A proline, set in a strand just after an isoleucine and a tyrosine, marked the binding site on the target, a DUF4402 domain-containing protein from Flavobacteriaceae. The starting design was an 89-residue minibinder. All structures and outcomes here were computed predictions, untested by experiment.

Target: MKPLKTIFLGLLFLIAANLSAQNFYIYPEQALEFGDFIVAGTGGTVTVTNSGMRSSSGTIQLLNSEYYPAIFTISTDNPAPINIIIEVSRESLINSEGTTMMMASVSTIADTYTIQAGKPVQVRIGGTIQVNSGVFSPGEFQGNISITVSPNSE

Starting design: MAREVRRYELDGAQVVLLLSRSVDADGRVRYKVAASVVFEKRDPDTGRRIMEVYNPFSISAATDDPDEAFEIAFAEMERRWAEIRREFA

The two are predicted to dock like this:
């Protein structure tokens, strides 16, 4: 009588490991905030640099208020280094009471980063808005400022 | 103060509320909450995973209580959630 050889392959869950090894995560830490200001005359610009300095041009009078660059932490569980690319869309900002289009220009220290398990990076993003006459508090603007993070295929 | 952050999940997406302080023209302290949402997507051309961050709104809460400011902002995120998903997801 031949004994039945029962082989239970401990099928390792290596399939999921390949997918997980390329994962990265984004953690918004700080929003881009221009603070408060008064628009006199024809207006101008307000800038917050990626280093957190604020300035204005034209007839803008800056008020004492908090202002911030955007800050994102990007991390991975991958033990090997991953190169990533940061793309920032310069989309219009819209006032909640009506449609006011303001162009945000953006600045970063770099658009490529290397991340690795235990070695996250911080991405700092500044911007400039164009402010027209009659706007008193641009901190009330809402809109889509999109940031796309993708693996660098190189 | 501007570094107070609360993180949530709605329908598998990370929702982040970022609280900052402002002072109005009368000298009163007000809280402002910026709302962020993170969507995972696939690049339709390459199939690669990409992560996109959107800031659909910020809200100035008429309160001097930061917990209430976060509650107001989260309620607004929930109220707009279907619109936000439709527009950005």
């Amino acid at each position: 009588m031949k004994p039945l050889k029962t082989i239970f392959l401990g099928l390792l869950f290596l399939i999921a490991a390949n997918l997980s090894a390329q994962n990265f995560y984004i953690y918004p830490e700080q929003a881009l905030e221009f603070g408060d200001f008064i628009v006199a005359g024809t207006g101008g610009t307000v800038t917050v640099t990626n280093s957190g300095m604020r300035s204005s041009s034209g007839t803008i009078q800056l008020l004492n208020s908090e202002y911030y660059p955007a800050i994102f932490t990007i991390s991975t569980d991958n033990p090997a280094p991953i190169n990533i690319i940061i793309e920032v869309s310069r989309e219009s900002l819209i006032n909640s009471e009506g449609t006011t289009m303001m162009m945000a220009s953006v600045s970063t220290i770099a658009d490529t980063y290397t991340i690795q398990a235990g070695k996250p990076v911080q991405v700092r993003i500044g911007g400039t808005i164009q402010v027209n006459s009659g706007v008193f508090s641009p901190g009330e603007f809402q809109g889509n400022i999109s940031i796309t993070v993708s693996p660098n295929s190189e | 103060m501007a570094r107070e952050v609360r993180r949530y999940e709605l329908d598998g997406a990370q929702v982040v509320l970022l609280l900052s302080r402002s002072v109005d023209a009368d000298g009163r302290v007000r809280y402002k909450v910026a709302a962020s949402v993170v969507f995972e997507k696939r690049d339709p051309d390459t199939g690669r995973r990409i992560m996109e961050v959107y800031n659909p709104f910020s809200i100035s809460a008429a309160t001097d209580d930061p917990d209430e400011a976060f509650e107001i902002a989260f309620a607004e995120m929930e109220r707009r959630w279907a619109e936000i998903r439709r527009e950005f997801a």

The binder's strands 2 and 3 covered that proline, Pro28. From strand 1, binder Arg7 lay against target Tyr27, hydrogen-bonded to the Pro28 backbone and formed a salt bridge with Glu29. Binder strand 4 paired its backbone with target Ile147 and Val149. Each variant was made from, and compared with, the best design so far, called the working design.

## Variant 1

The predicted outcome of p.Ile50Met for target engagement was essentially no change. On binder strand 4, methionine rested against target Thr148 as isoleucine had, suggesting that either nonpolar shape suited this contact. The mutation was not kept.

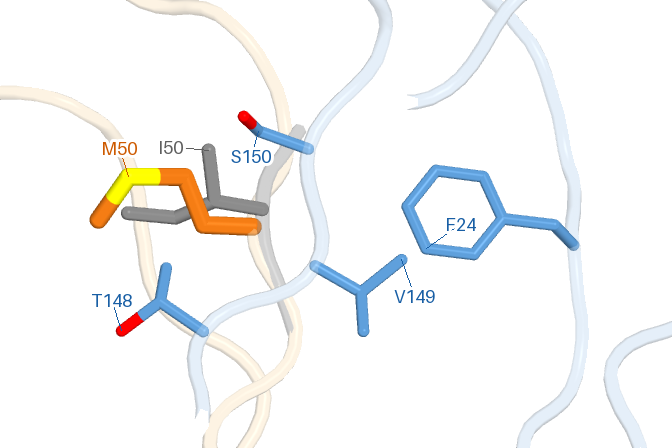
Close-up of p.Ile50Met with target Phe24, Thr148, Val149 and Ser150, showing the old side chain in gray, the new one in orange and target residues in blue. Each close-up shows one of several predicted models, with close polar atoms joined by dashes; some don't hold up in repeat predictions, and the text doesn't count them.

## Variant 2

Next to the working design, the p.Ala34Leu variant was predicted to bind worse. Alanine on binder strand 3 had only grazed target Ala31, whereas leucine pressed against Ala31 and Glu33. The extra contact did not help, perhaps because it crowded a greasy side chain against a carboxylate. Ala34 stayed.

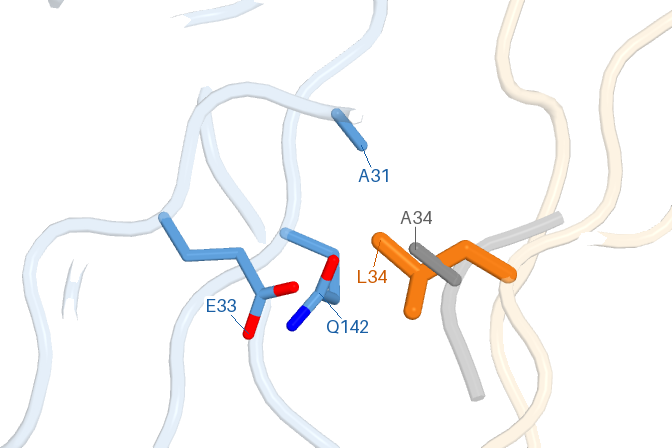
Close-up of p.Ala34Leu with target Ala31, Glu33 and Gln142.

## Variant 3

With the working design as the baseline, p.Arg7Lys, p.Glu52Met and p.Ser58Asp together sharply lowered predicted affinity. Previously, Arg7 had held target Tyr27 through Glu29, Glu52 on strand 4 had touched Thr148, and the Ser58 backbone on strand 5 had bonded to Gln142. The variant could not be placed reliably on the target and was dropped. Lysine retained the charge but lacked arginine's flat, hydrogen-bonding head, one possible cause among the three mutations.

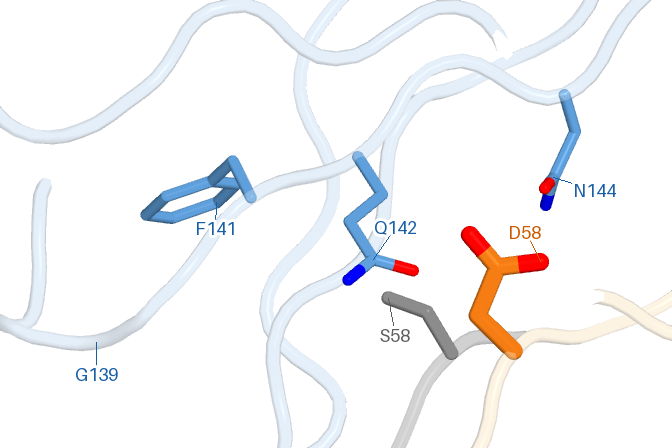
Close-up of p.Ser58Asp with target Gly139, Phe141, Gln142 and Asn144.

## Variant 4

In the modelled complex, p.Arg7Phe was a strongly affinity-reducing change. No dependable binding position emerged. Phenylalanine might have stacked on target Tyr27, but could offer neither a hydrogen bond to Pro28 nor a charge for Glu29. This lone mutation suggested that arginine's polar head mattered, and Arg7 was retained.

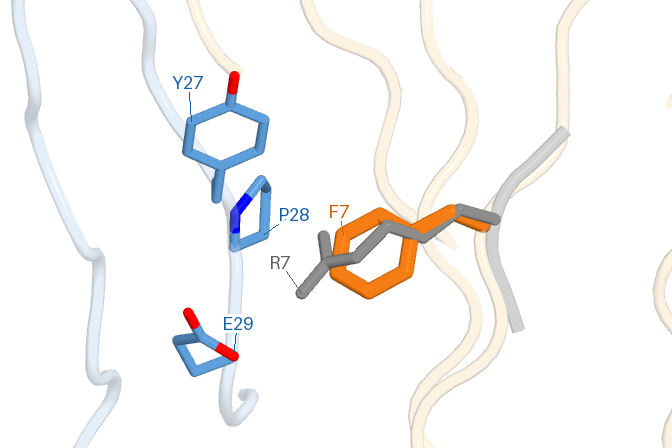
Close-up of p.Arg7Phe with target Tyr27, Pro28 and Glu29, the variant laid onto the earlier design's pose.

## Variant 5

Once p.Glu52Lys, p.Asn55Ser and p.Pro56Arg were in the sequence, expected affinity was lower. Lys52 loosened the contact with target Thr148. In the loop after strand 4, Ser55 gained a backbone bond to Ile145, which asparagine had only brushed, while Arg56, like proline, made only glancing contact around Gln142. Elsewhere, binder Arg7 lost its bonds to Pro28 and Glu29, and binder Gln14 its bond to Ile26. These losses may have outweighed the gains, and the set was dropped.

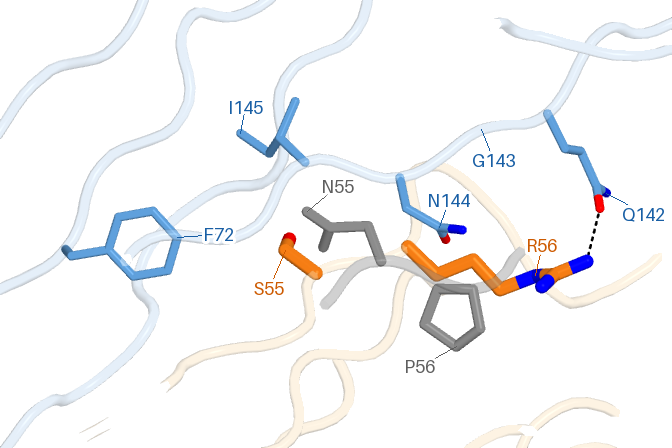
Close-up of p.Asn55Ser and p.Pro56Arg with target Phe72, Gln142, Gly143, Asn144 and Ile145.

## Variant 6

The computed outcome of p.Arg3Glu, p.Ser60Lys and p.Phe88Gln for target engagement was about neutral. On strand 5, Lys60 replaced serine's hydrogen bond to target Glu140 with salt bridges to Asp36 and Glu140. However, Glu3 in the N-terminal loop lost arginine's faint contact with Gln30, and Gln88 on the helix only skimmed Asn144, where phenylalanine had rested. Gains and losses possibly cancelled, and none of the mutations was kept.

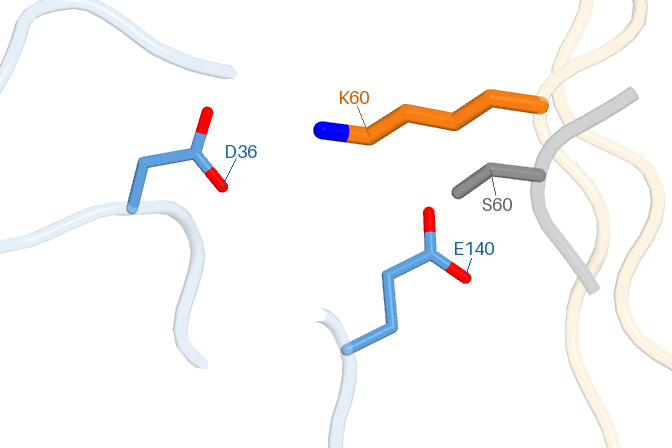
Close-up of p.Ser60Lys with target Asp36 and Glu140.

## Variant 7

Compared with the working design, the variant carrying p.Arg7His, p.Arg49Glu and p.Ile50Val was predicted to bind far worse. The shorter His7 made no lasting contact with the target. On strand 4, Glu49 lacked arginine's hydrogen bond to the target Phe24 backbone, and Val50 scarcely reached Thr148. Binder Gln14 also released Ile26. All three positions lost contact, so none could be singled out, and the variant was dropped.

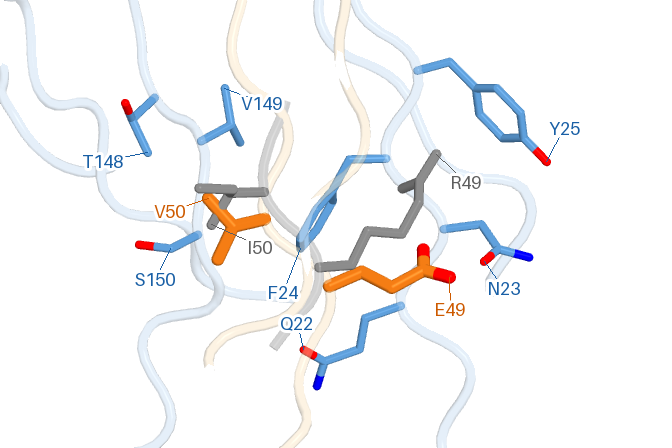
Close-up of p.Arg49Glu and p.Ile50Val with target Gln22, Asn23, Phe24, Tyr25, Thr148, Val149 and Ser150.

## Variant 8

Against the same baseline, p.Arg7Met, p.Arg21His and p.Arg49Asn greatly lowered predicted affinity. Arg7 and Arg49 had bonded to the target backbone at Pro28 and Phe24, while Arg21 on strand 2 had just reached Glu66. The modelled placement was too uncertain to assign new contacts. Methionine's lack of a charged head fitted the earlier losses at position 7, though its effect was not isolated. The set was dropped.

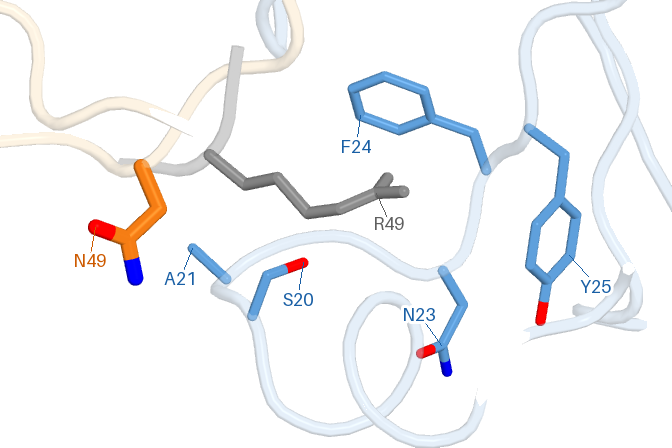
Close-up of p.Arg49Asn with target Ser20, Ala21, Asn23, Phe24 and Tyr25.

## Variant 9

For the modelled complex, p.Gln14Met was roughly affinity-neutral. On strand 2, glutamine's hydrogen bond to the target Ile26 backbone gave way to methionine lying against Tyr27. Binder Leu18 reached Pro28, and Arg7 lost its hydrogen bond there but kept its salt bridge. Nonpolar contact apparently compensated for the lost bonds. Gln14 stayed.

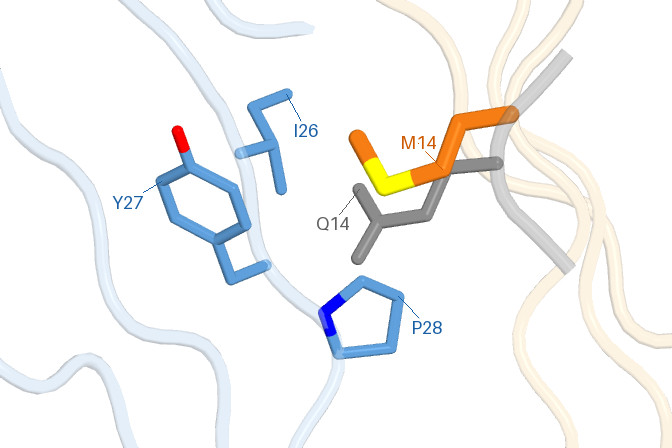
Close-up of p.Gln14Met with target Ile26, Tyr27 and Pro28.

## Variant 10

With p.Arg49Glu, p.Asn55Gln and p.Phe88Glu in the sequence, expected affinity was lower. Glu49 again missed the bond to target Phe24, plausibly because a carboxylate could not donate one. The longer Gln55 reached Ala31 and Phe72, but Glu88 abandoned Asn144. Binder Arg7 also lost its bonds to Pro28 and Glu29. Several causes were possible, and the variant was dropped.

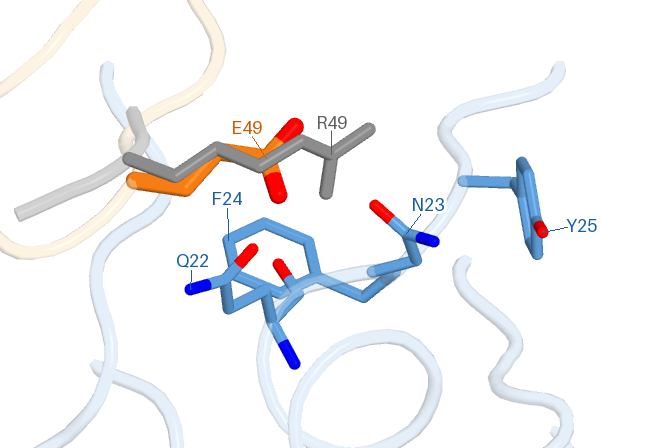
Close-up of p.Arg49Glu with target Gln22, Asn23, Phe24 and Tyr25.

## Variant 11

The predicted outcome of p.Val53Ala for target engagement was an improvement. Like valine, alanine on strand 4 touched target Ile26 and Phe72 and paired its backbone with Ile147, so its own contacts did not explain the gain. The smaller side chain may have let the binder settle differently, since binder Arg3 gained a hydrogen bond to Gln30 and Leu18 met Pro28. This variant became the working design.

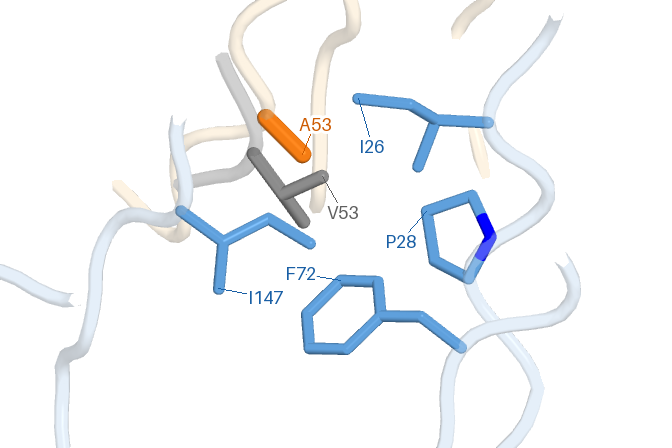
Close-up of p.Val53Ala with target Ile26, Pro28, Phe72 and Ile147.

## Variant 12

Beside the new working design, the variant with p.Met1Gly, p.Arg42Pro and p.Asn55Thr was predicted to bind worse. Neither position 1 nor position 42 held the target before or after. Thr55 exchanged asparagine's contact with target Asn144 for a backbone bond to Ile145. Meanwhile, binder Arg3 lost its bond to Gln30, and Arg7 its hold on Tyr27 and Pro28. Proline might have distorted strand 3, but this was not tested alone. The set was dropped.

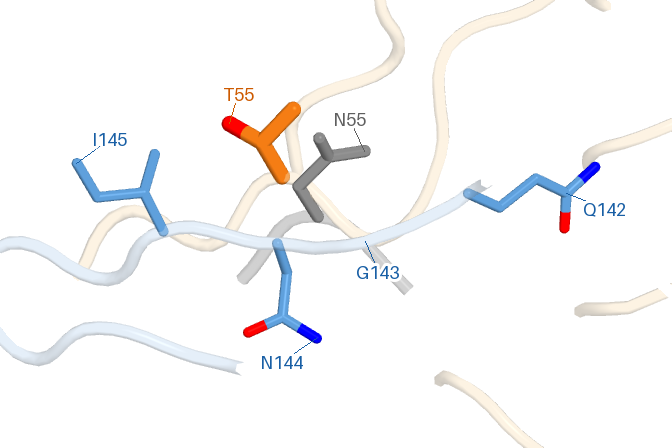
Close-up of p.Asn55Thr with target Gln142, Gly143, Asn144 and Ile145.

## Variant 13

Relative to the working design, p.Ser20Gly, p.Ser22Thr and p.Met51Lys steeply lowered computed affinity. On strand 2, Gly20 lost serine's hydrogen bond to target Glu33, and Thr22 lost faint contacts with Glu66 and Glu140. Lys51 on strand 4 kept methionine's contacts with Phe24, Ile26 and Val149, but binder Arg49 lost its bond to Phe24. A charge among these hydrophobic residues was a plausible cost, as was glycine's flexibility within a strand. The variant was dropped.

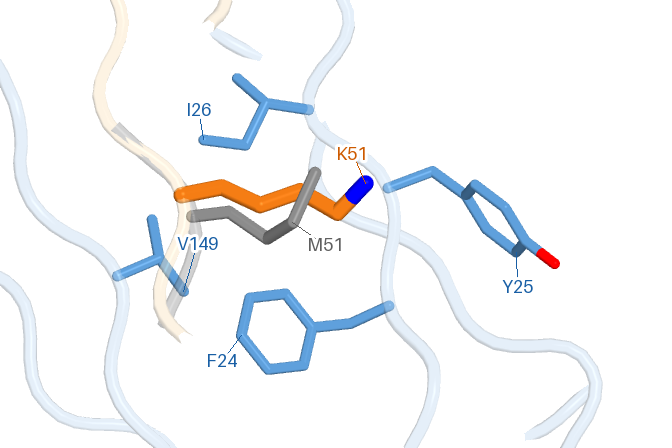
Close-up of p.Met51Lys with target Phe24, Tyr25, Ile26 and Val149.

## Variant 14

For the modelled complex, p.Arg3Gln, p.Met51Leu and p.Tyr54His together were an affinity-enhancing change. Gln3 traded arginine's bonds to target Gln30 and Glu33 for one to the Ala31 backbone, still touching Gln30 and Tyr68. Leu51 preserved methionine's contacts and added Tyr25, consistent with a hydrophobic preference there. His54 on strand 4 lay against Ser146, as tyrosine had, and also hydrogen-bonded to it. Binder Ser20 lost its bond to Glu33, so that bond appeared dispensable. All three mutations entered the working design, their separate contributions unknown.

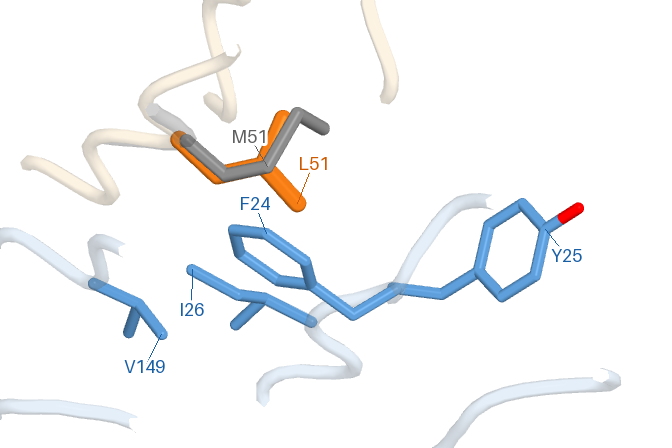
Close-up of p.Met51Leu with target Phe24, Tyr25, Ile26 and Val149.

## Variant 15

Once p.Lys32Arg, p.Asn55Thr and p.Glu87Arg were in the sequence, predicted affinity was higher. On strand 3, Arg32 extended lysine's salt bridge with target Glu33 to Asp36 and Glu140, its broad head seemingly suiting this acidic cluster. Arg87 on the helix paired with Glu91, where glutamate had made no lasting contact. Position 55 shifted its backbone bond from Ile145 to Asn144. Because p.Asn55Thr had also appeared in a losing variant, the arginines were the likelier contributors, though neither was isolated. All three were kept.

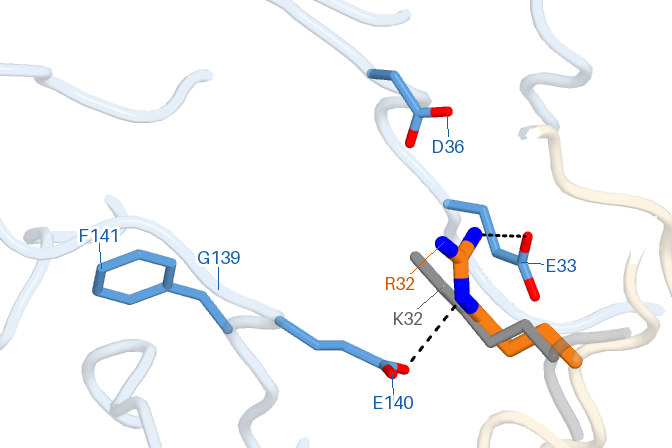
Close-up of p.Lys32Arg with target Glu33, Asp36, Gly139, Glu140 and Phe141.

## The resulting design

Variant 15 was the overall best, with a confidently modelled interface and far better predicted binding than the start. It carried p.Arg3Gln, p.Lys32Arg, p.Met51Leu, p.Val53Ala, p.Tyr54His, p.Asn55Thr and p.Glu87Arg.

Final design: MAQEVRRYELDGAQVVLLLSRSVDADGRVRYRVAASVVFEKRDPDTGRRILEAHTPFSISAATDDPDEAFEIAFAEMERRWAEIRRRFA

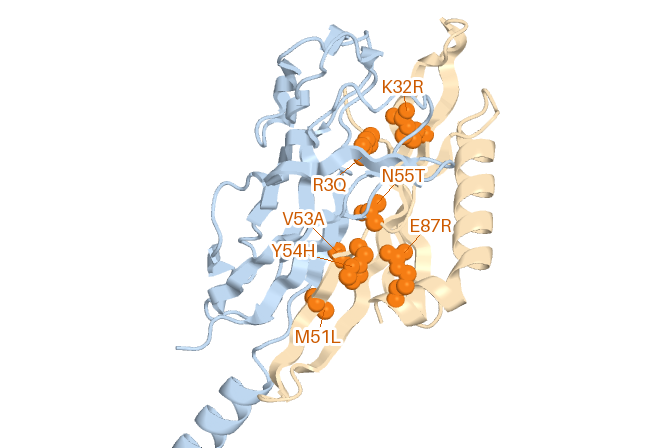
The whole final complex, with the target in pale blue, the binder in pale orange and side chains that differ from the start as orange spheres.

The predictions favored arginine at binder position 7, facing target Pro28 and Glu29; every variant replacing it fared far worse. Binder Val16, Ser36 and Val38 covered Pro28 and went untested. Along strand 4, backbone pairing with target Ile147 and Val149 was best accompanied by a hydrophobic residue at 51, against Phe24 and Ile26, and a small one at 53, beside Phe72.

Evidence from combined mutations also favored hydrogen-bonding side chains at binder positions 3, 49 and 54, and arginines at 32 and 87, facing the target's Glu33, Asp36, Glu140 and Glu91. Positions 14 and 50 tolerated methionine. The predictions argued against leucine's bulk at 34 and, less certainly, against a charge at 51 or glutamate at 49.